Designing a minibinder for a Clostridiaceae XRE-family helix-turn-helix domain

The target is the XRE-family HTH domain of a DNA-binding transcriptional regulator from Clostridiaceae.

Target sequence: MTIVAKNENLRAARLRSGMSIRMLSKTAGLSTATVSKIENKKSMPNPSTAKKICEALNSDFDNLFEITESGKGV

Starting binder: GRRRRRRDDDDDDDAEAAIIDNVDDDDIPAALLRTAITTLITDHLDFIRFQLAQLAALAPSPRSPTYRRIIKYLYYTFTWYNRKLRRLRRRLAA

Co-folded model of the target and the binder:
């Protein structure tokens, strides 16, 4: 299972909320490195991390992320 | 800001949460296994509630792509959480 950010939508939602990367990180309870990497597709979040970002931005999960089944689960 | 710089590893409450979120199951220190298991269970329940709240707010038809996708996401994450919990429980019992 892999969670992939829709990075254009994520950036747009963050900017629409008037939040810097630092503000989103603080609101979501995540490190700035984590948020930056997810927004730039350099890291794939766990479900909890993705949920925290959605809640911080008050956005639907499907707007910001997609979950795909992957073979990595072995 | 705090001490002008942010140090991920020493600050500290963040570090404990990040350890569980981003760490391979086998790399979690044995002293943190009970906390990691409790956190994973809580996080799983919170994710279920989050998805069900979205389902209730959107009220999509059961035949819609949105409804089916939310159900699929619950299934994918259920499998992921159960696999991690099983691995941590095995380490705790060892």

All structures and binding effects here are computed predictions that experiments would have to confirm.

1. We begin with two binder mutations, D43T in helix 2 and Y76W in helix 3. D43 hydrogen-bonds to target S48, while Y76 rests against target M1, I67 and E69. Predicted binding is reduced, so the starting design remains the current lead. W76 adds target T68, but T43 lets go of S48, and the binder shifts, losing contacts with target N46 and P47. Those losses probably outweigh the larger ring's gain.

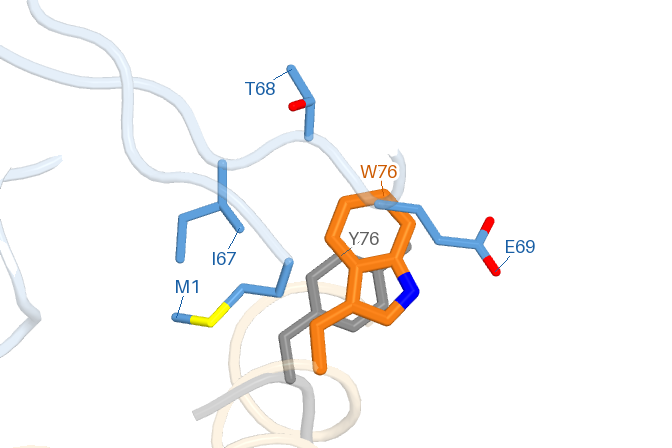
Y76W beside target M1, I67, T68 and E69, with the old side chain gray, the new one orange and target residues blue. Dashes in these pictures mark polar contacts in a single prediction; a bond that most other predictions lack is treated as absent in the text.

2. Next come D46L, F50Y, R69H and Y73W. Binder D46 touches target K51, and F50 lies against K51, C54, E55 and F61. In helix 3, R69 forms a salt bridge with target D62, and Y73 meets F61, E66 and I67. Computed binding goes down sharply, with no reliable placement of the binder. Removing two charges while enlarging two rings may disturb too much.

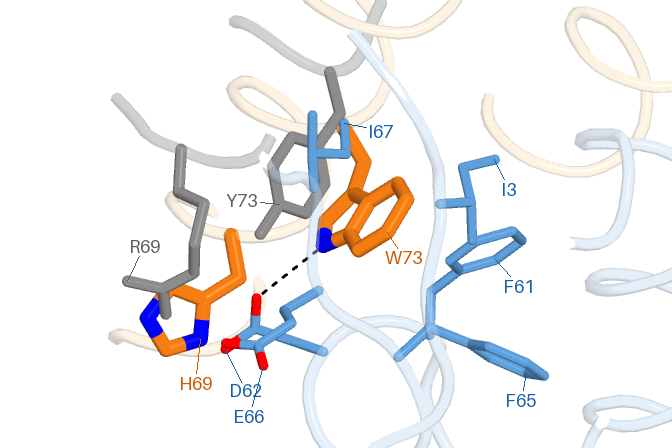
Y73W and R69H near target F61, D62, E66 and I67.

3. This variant combines R6I, F50I, Q51N and Y76F. Binder R6 is a loop residue without a steady partner, Q51 grazes target F61, and F50 and Y76 make the contacts just described. Predicted affinity falls steeply, and the binding mode becomes uncertain. Isoleucine may cover less of the target than F50 does, though any of the four mutations could contribute.

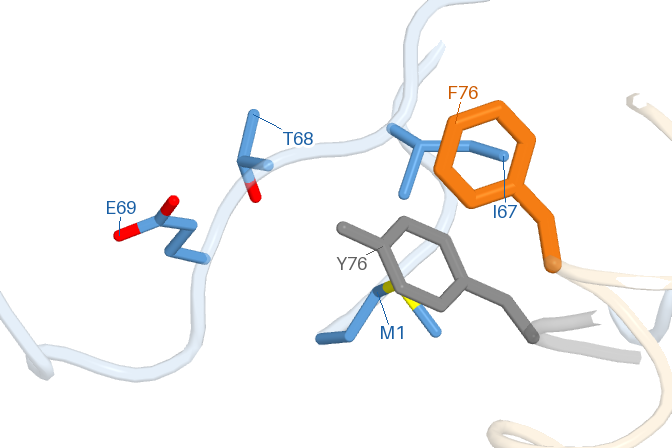
Y76F beside target M1, I67, T68 and E69.

4. Now take D43E with Y81E. D43 bonds to target S48, and Y81, in helix 3, leans on target P47. The variant is far inferior by the score and has no dependable docking position. A charged glutamate is plausibly a poor replacement for a ring against proline, and the longer side chain at 43 may also misfit.

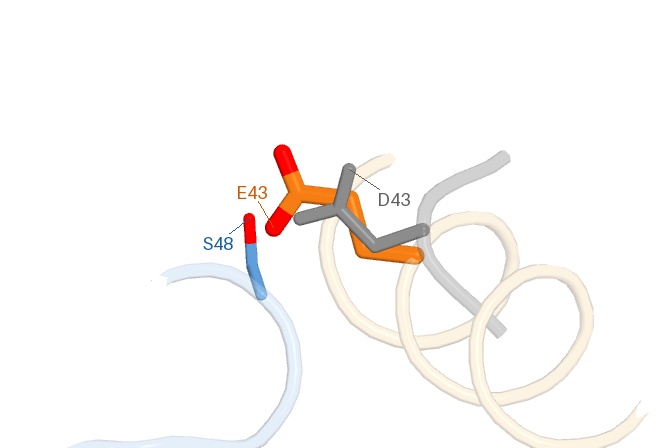
D43E beside target S48.

5. D21E lengthens a helix 1 side chain that hydrogen-bonds to target T49, and Y73I replaces the tyrosine that bonds to the backbone of target I67. Predicted binding is greatly reduced. The complex is too uncertain to interpret, so we cannot tell which mutation is responsible.

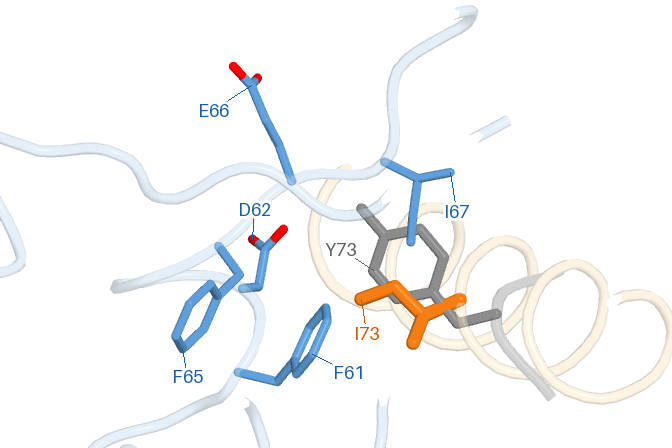
Y73I near target F61, E66 and I67.

6. With D43V and Y76F, we remove polar groups from the residues facing target S48 and target M1, I67 and E69. Computed binding goes down. V43 still touches S48 but cannot hydrogen-bond through its side chain, and F76 loses M1. The binder shifts, gaining some contacts but breaking the bond from its Y73 to target I67. The lost hydrogen bonds may explain the decline.

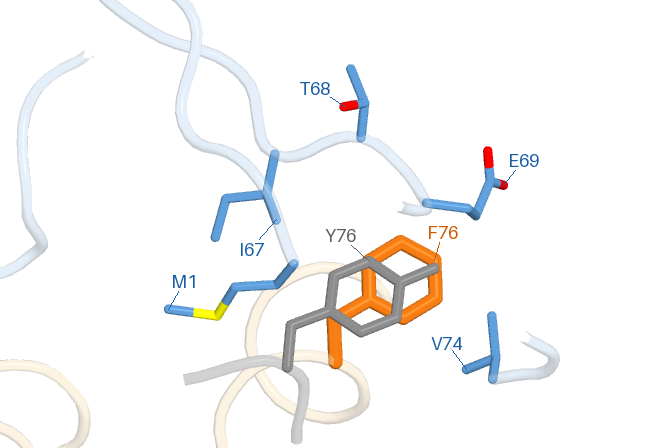
Y76F near target M1, I67 and E69.

7. Here we have I41R, H44K, A57R and W80Y. The first three sit in helix 2 without steady target contacts, while W80, in helix 3, covers target M1, N46 and P47. Predicted affinity rises substantially, and this variant becomes the current lead. R57 forms a salt bridge with target D60, Y80 keeps only P47, and R41 and K44 find no lasting partner. The binder resettles so that its Q54 and Y73 hydrogen-bond to target D62. Better pairing with this acidic patch is a likely reason, although no single mutation can take the credit.

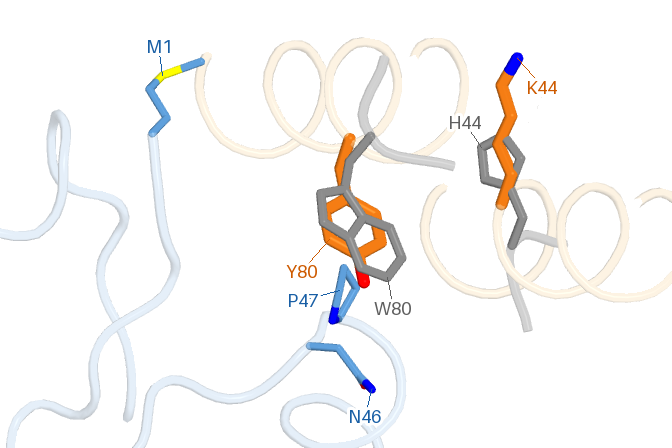
W80Y and H44K with target M1, N46 and P47.

8. D10I alters a loop residue that brushes target L30, S31, T34 and T49, and I48A shortens a helix 2 residue with no steady target contact. The variant is much inferior by the score, with no trustworthy bound arrangement. Such faint contacts hardly explain this; perhaps I48 supports the binder's own fold.

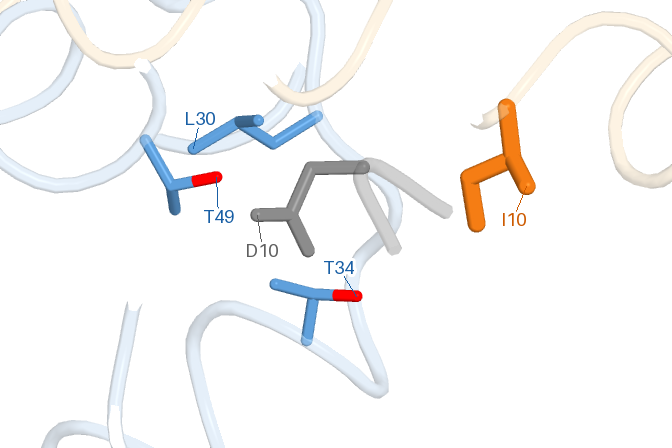
D10I near target L30, T34 and T49, with the variant laid onto the earlier design's pose.

9. D8S changes a loop residue with no steady partner, and Y80Q replaces the ring lying on target P47. Computed binding drops a long way, and the binder's position is unresolved. Aromatic faces stack well on proline, so losing that ring is the more obvious suspect.

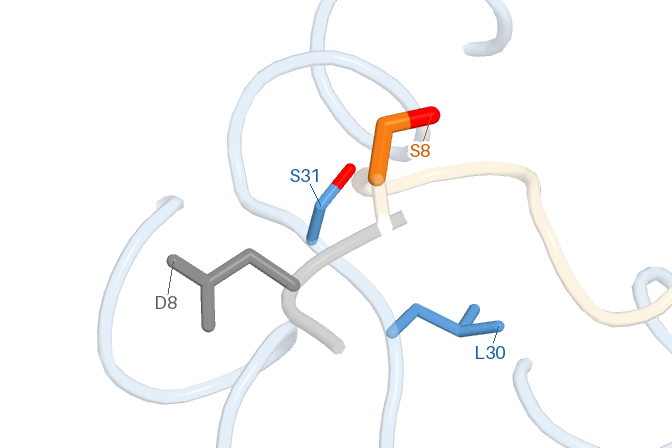
D8S near target L30 and S31, with the variant laid onto the earlier design's pose.

10. We return to the loop residue skimming target L30 and its neighbors with D10H, and add R69K at the salt bridge to target D62. Predicted binding is strongly reduced. H10 just reaches target S43, and K69 keeps the bridge, but binder Q54 and Y73 each lose an interaction with D62. The charge alone may not preserve the surrounding network.

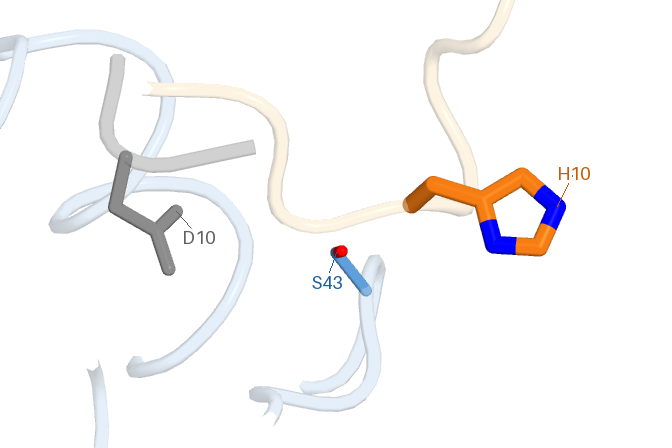
D10H near target S43, with the old binder laid onto the new pose.

11. D9E lengthens a loop residue without steady contacts, while R69E reverses the charge paired with target D62. Predicted affinity falls markedly. E9 remains unengaged, E69 puts a negative charge next to D62, and binder Q54 loses its bond to that residue's backbone. Repulsion in place of attraction is the likely cause.

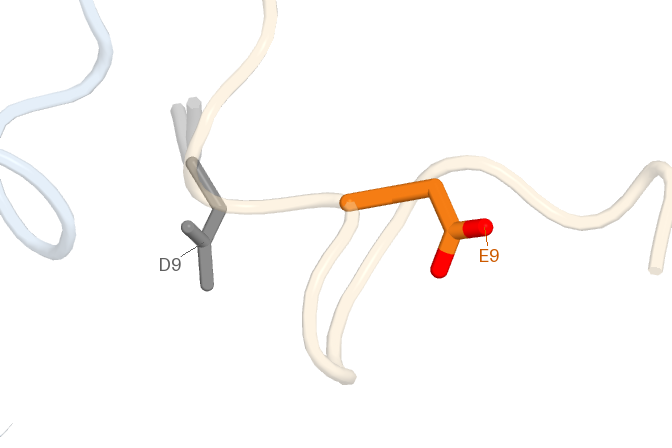
D9E, with the old binder laid onto the new pose and no target residue close enough to draw.

12. Consider Q54R with Y73A. Q54 lies along target D60, F61 and D62, bonding to the backbone of the last two; Y73 touches F61 and I67 and bonds to D62. Predicted binding is improved, and both mutations enter the current lead. R54 forms salt bridges with both D60 and D62 while staying against F61, whereas A73 only grazes I67. The added charge pairing probably more than repays the loss of the ring.

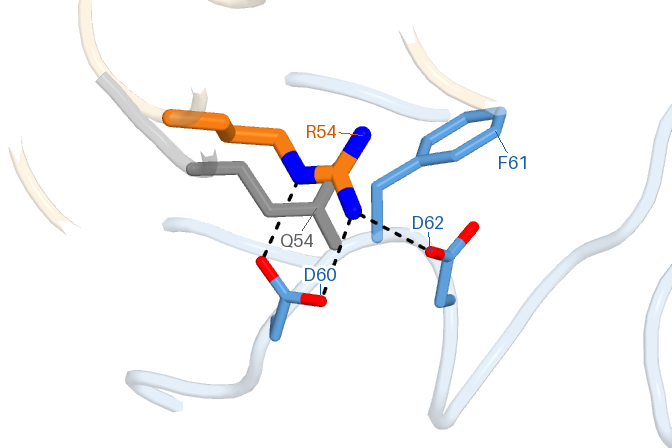
Q54R beside target D60, F61 and D62.

13. The next variant carries D10R, D43R, F50Y and Y81V. D10 now has no steady partner, D43 touches target S48, F50 covers K51, C54 and F61, and Y81 meets P47. Computed binding goes down heavily. R43 keeps S48, but Y50 loses C54 and V81 scarcely reaches P47. The binder shifts, and its D13 loses hydrogen bonds to target S31 and T34. Poorer nonpolar packing and a loosened loop could both contribute.

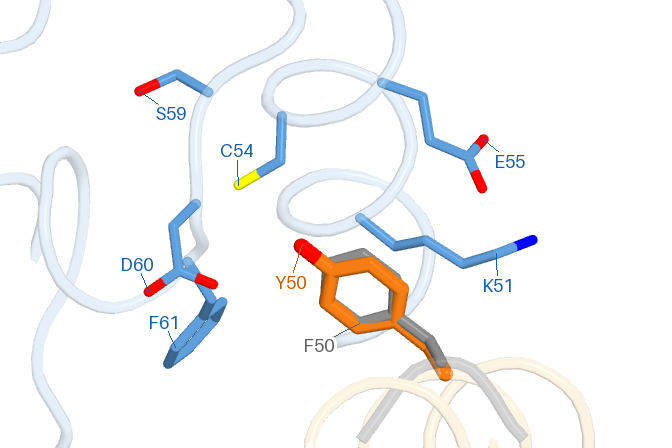
F50Y near target K51, C54 and F61.

14. Now we combine D13A, D14A, R54Q and Y80W. In the loop, D13 bonds to target S31 and T34, and D14 brushes N46; R54 bridges target D60 and D62, and Y80 covers N46 and P47. By the score, the variant is far inferior. Neither alanine holds the target, and Q54 makes backbone bonds in place of salt bridges, while W80 keeps both partners. Giving up two polar anchors probably accounts for much of the loss.

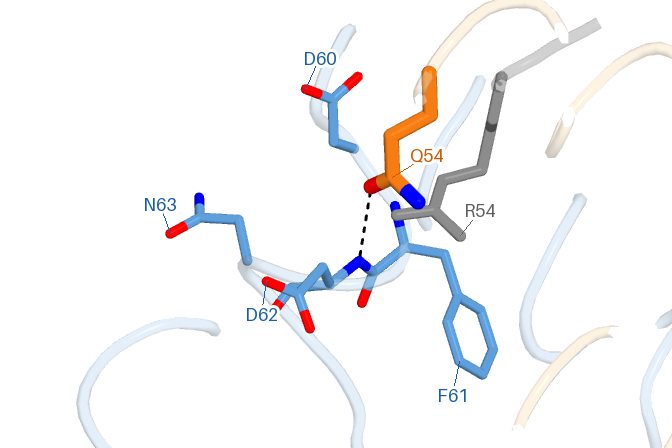
R54Q near target D60, F61, D62 and N63.

15. D43Y, D46E, F47I and Q51A all fall in helix 2. D43 touches target S48, D46 and Q51 lightly meet K51 and F61 respectively, and F47 nestles among P47, K51 and F61. Predicted affinity falls sharply, leaving no credible model of the complex. F47 has the broadest contacts of the four, so its replacement may matter most.

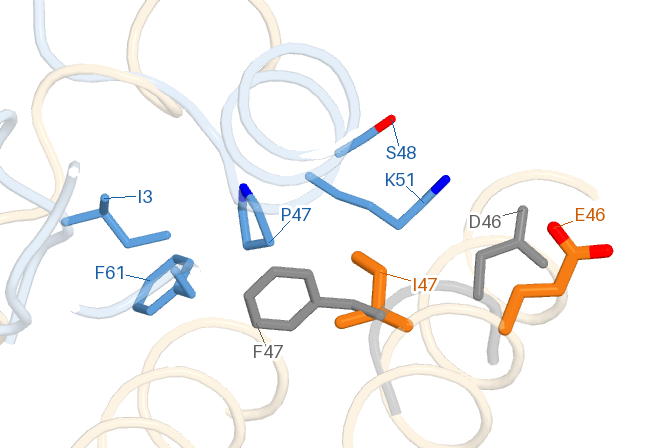
F47I and D46E near target P47, K51 and F61, with the variant laid onto the earlier design's pose.

16. D43N and R54Q neutralize the residue against target S48 and the one bridging target D60 and D62. Predicted binding is reduced. N43 makes only marginal contact with S48, and Q54 again bonds to the backbone of F61 and D62. This suggests that those bonds do not fully replace the salt bridges, though D43N may share the cost.

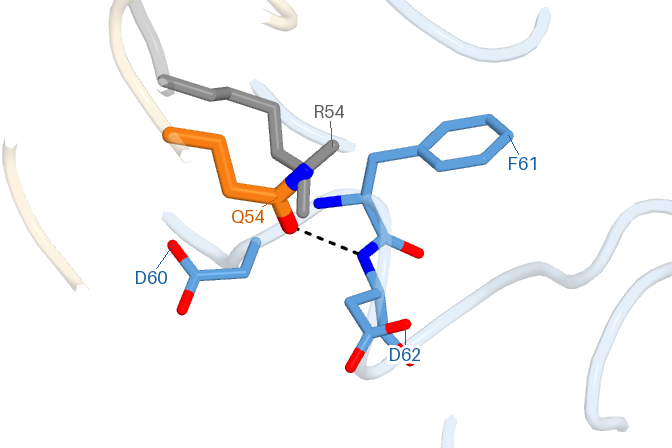
R54Q beside target D60, F61 and D62.

17. A56R, in helix 2, and S61P, in a loop, alter residues with no steady target contact. Predicted binding is essentially unchanged, and we keep the current lead. Neither new residue engages the target, which suggests that extra positive charge does little without a partner.

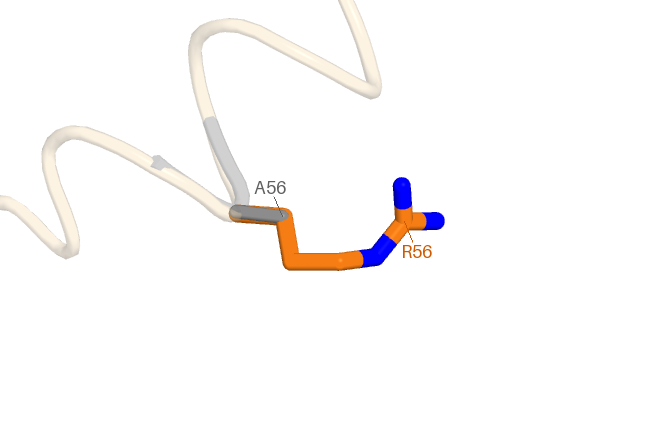
A56R, with no target residue close enough to draw.

18. F47D and F50E put acids in place of two rings that together cover target P47, K51, C54 and F61. Computed binding goes down steeply, and no convincing complex emerges. Although target K51 offers a positive charge, this patch probably needs nonpolar cover, and burying carboxylates is costly.

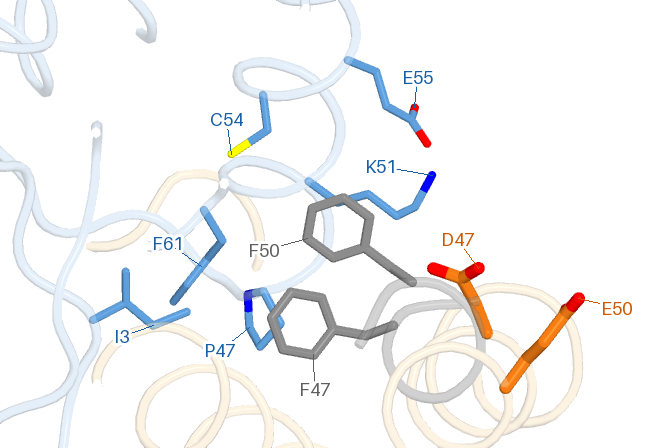
F47D and F50E near target P47, K51, C54 and F61, with the variant laid onto the earlier design's pose.

19. R54Q with L58R moves the arginine one turn along helix 2. R54 bridges target D60 and D62, while L58 only skims D60. Predicted affinity falls. R58 takes over both salt bridges, but Q54 retains just D60 and a backbone bond to F61, and the shifted binder loses a bond from its D13 to target S31. Where the arginine sits seems to matter as well as its charge.

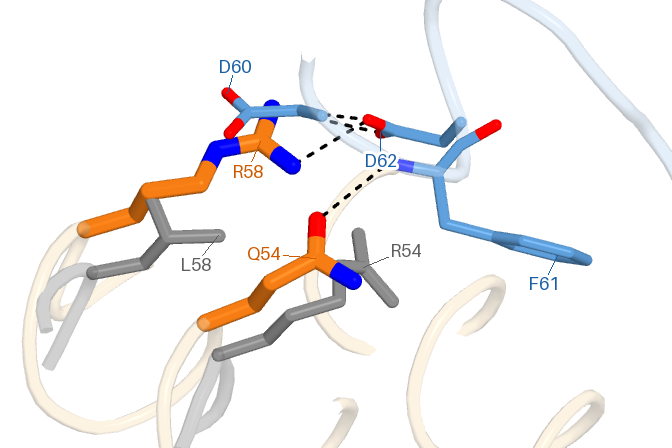
R54Q and L58R beside target D60, F61 and D62.

The best design overall is variant 12, which carries I41R, H44K, Q54R, A57R, Y73A and W80Y. Its predicted binding is greatly improved over the start, and its interface is modelled with confidence.

Final binder: GRRRRRRDDDDDDDAEAAIIDNVDDDDIPAALLRTAITTLRTDKLDFIRFQLARLARLAPSPRSPTYRRIIKALYYTFTYYNRKLRRLRRRLAA

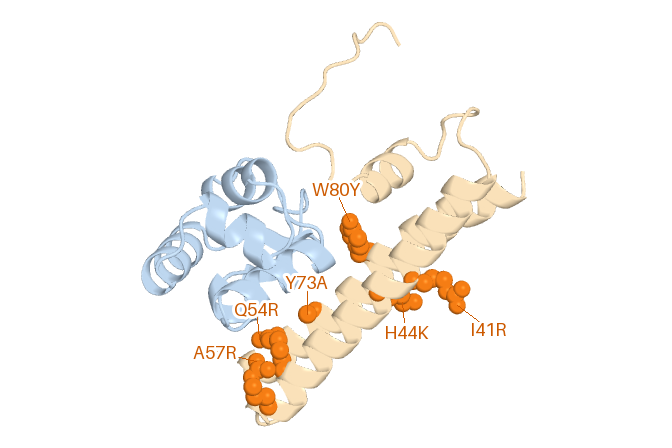
The final complex, with the target pale blue, the binder pale orange and side chains that differ from the start as orange spheres.

So what does this target want? The predictions favor arginines at binder positions 54, 57 and 69, facing target D60 and D62, next to phenylalanines at 47 and 50 that cover target P47, K51, C54 and F61. They also favor aromatic rings at 76, 80 and 81 around target P47, with Y76 also reaching the target's first residues and I67. Binder K72 and Y75 add contacts with target M1, while position 73 can be small, at least alongside R54. At the edges, the favored design keeps D13 bonded to target S31 and T34, and D43 against target S48.

The predictions argue against an acid facing target D62, glutamine in place of binder R54, and replacing the rings at 47, 50, 80 or 81 with polar or smaller branched side chains. Even tyrosine at 50 appears only in poorer variants. Because every variant carries several mutations, these preferences describe combinations more securely than single residues.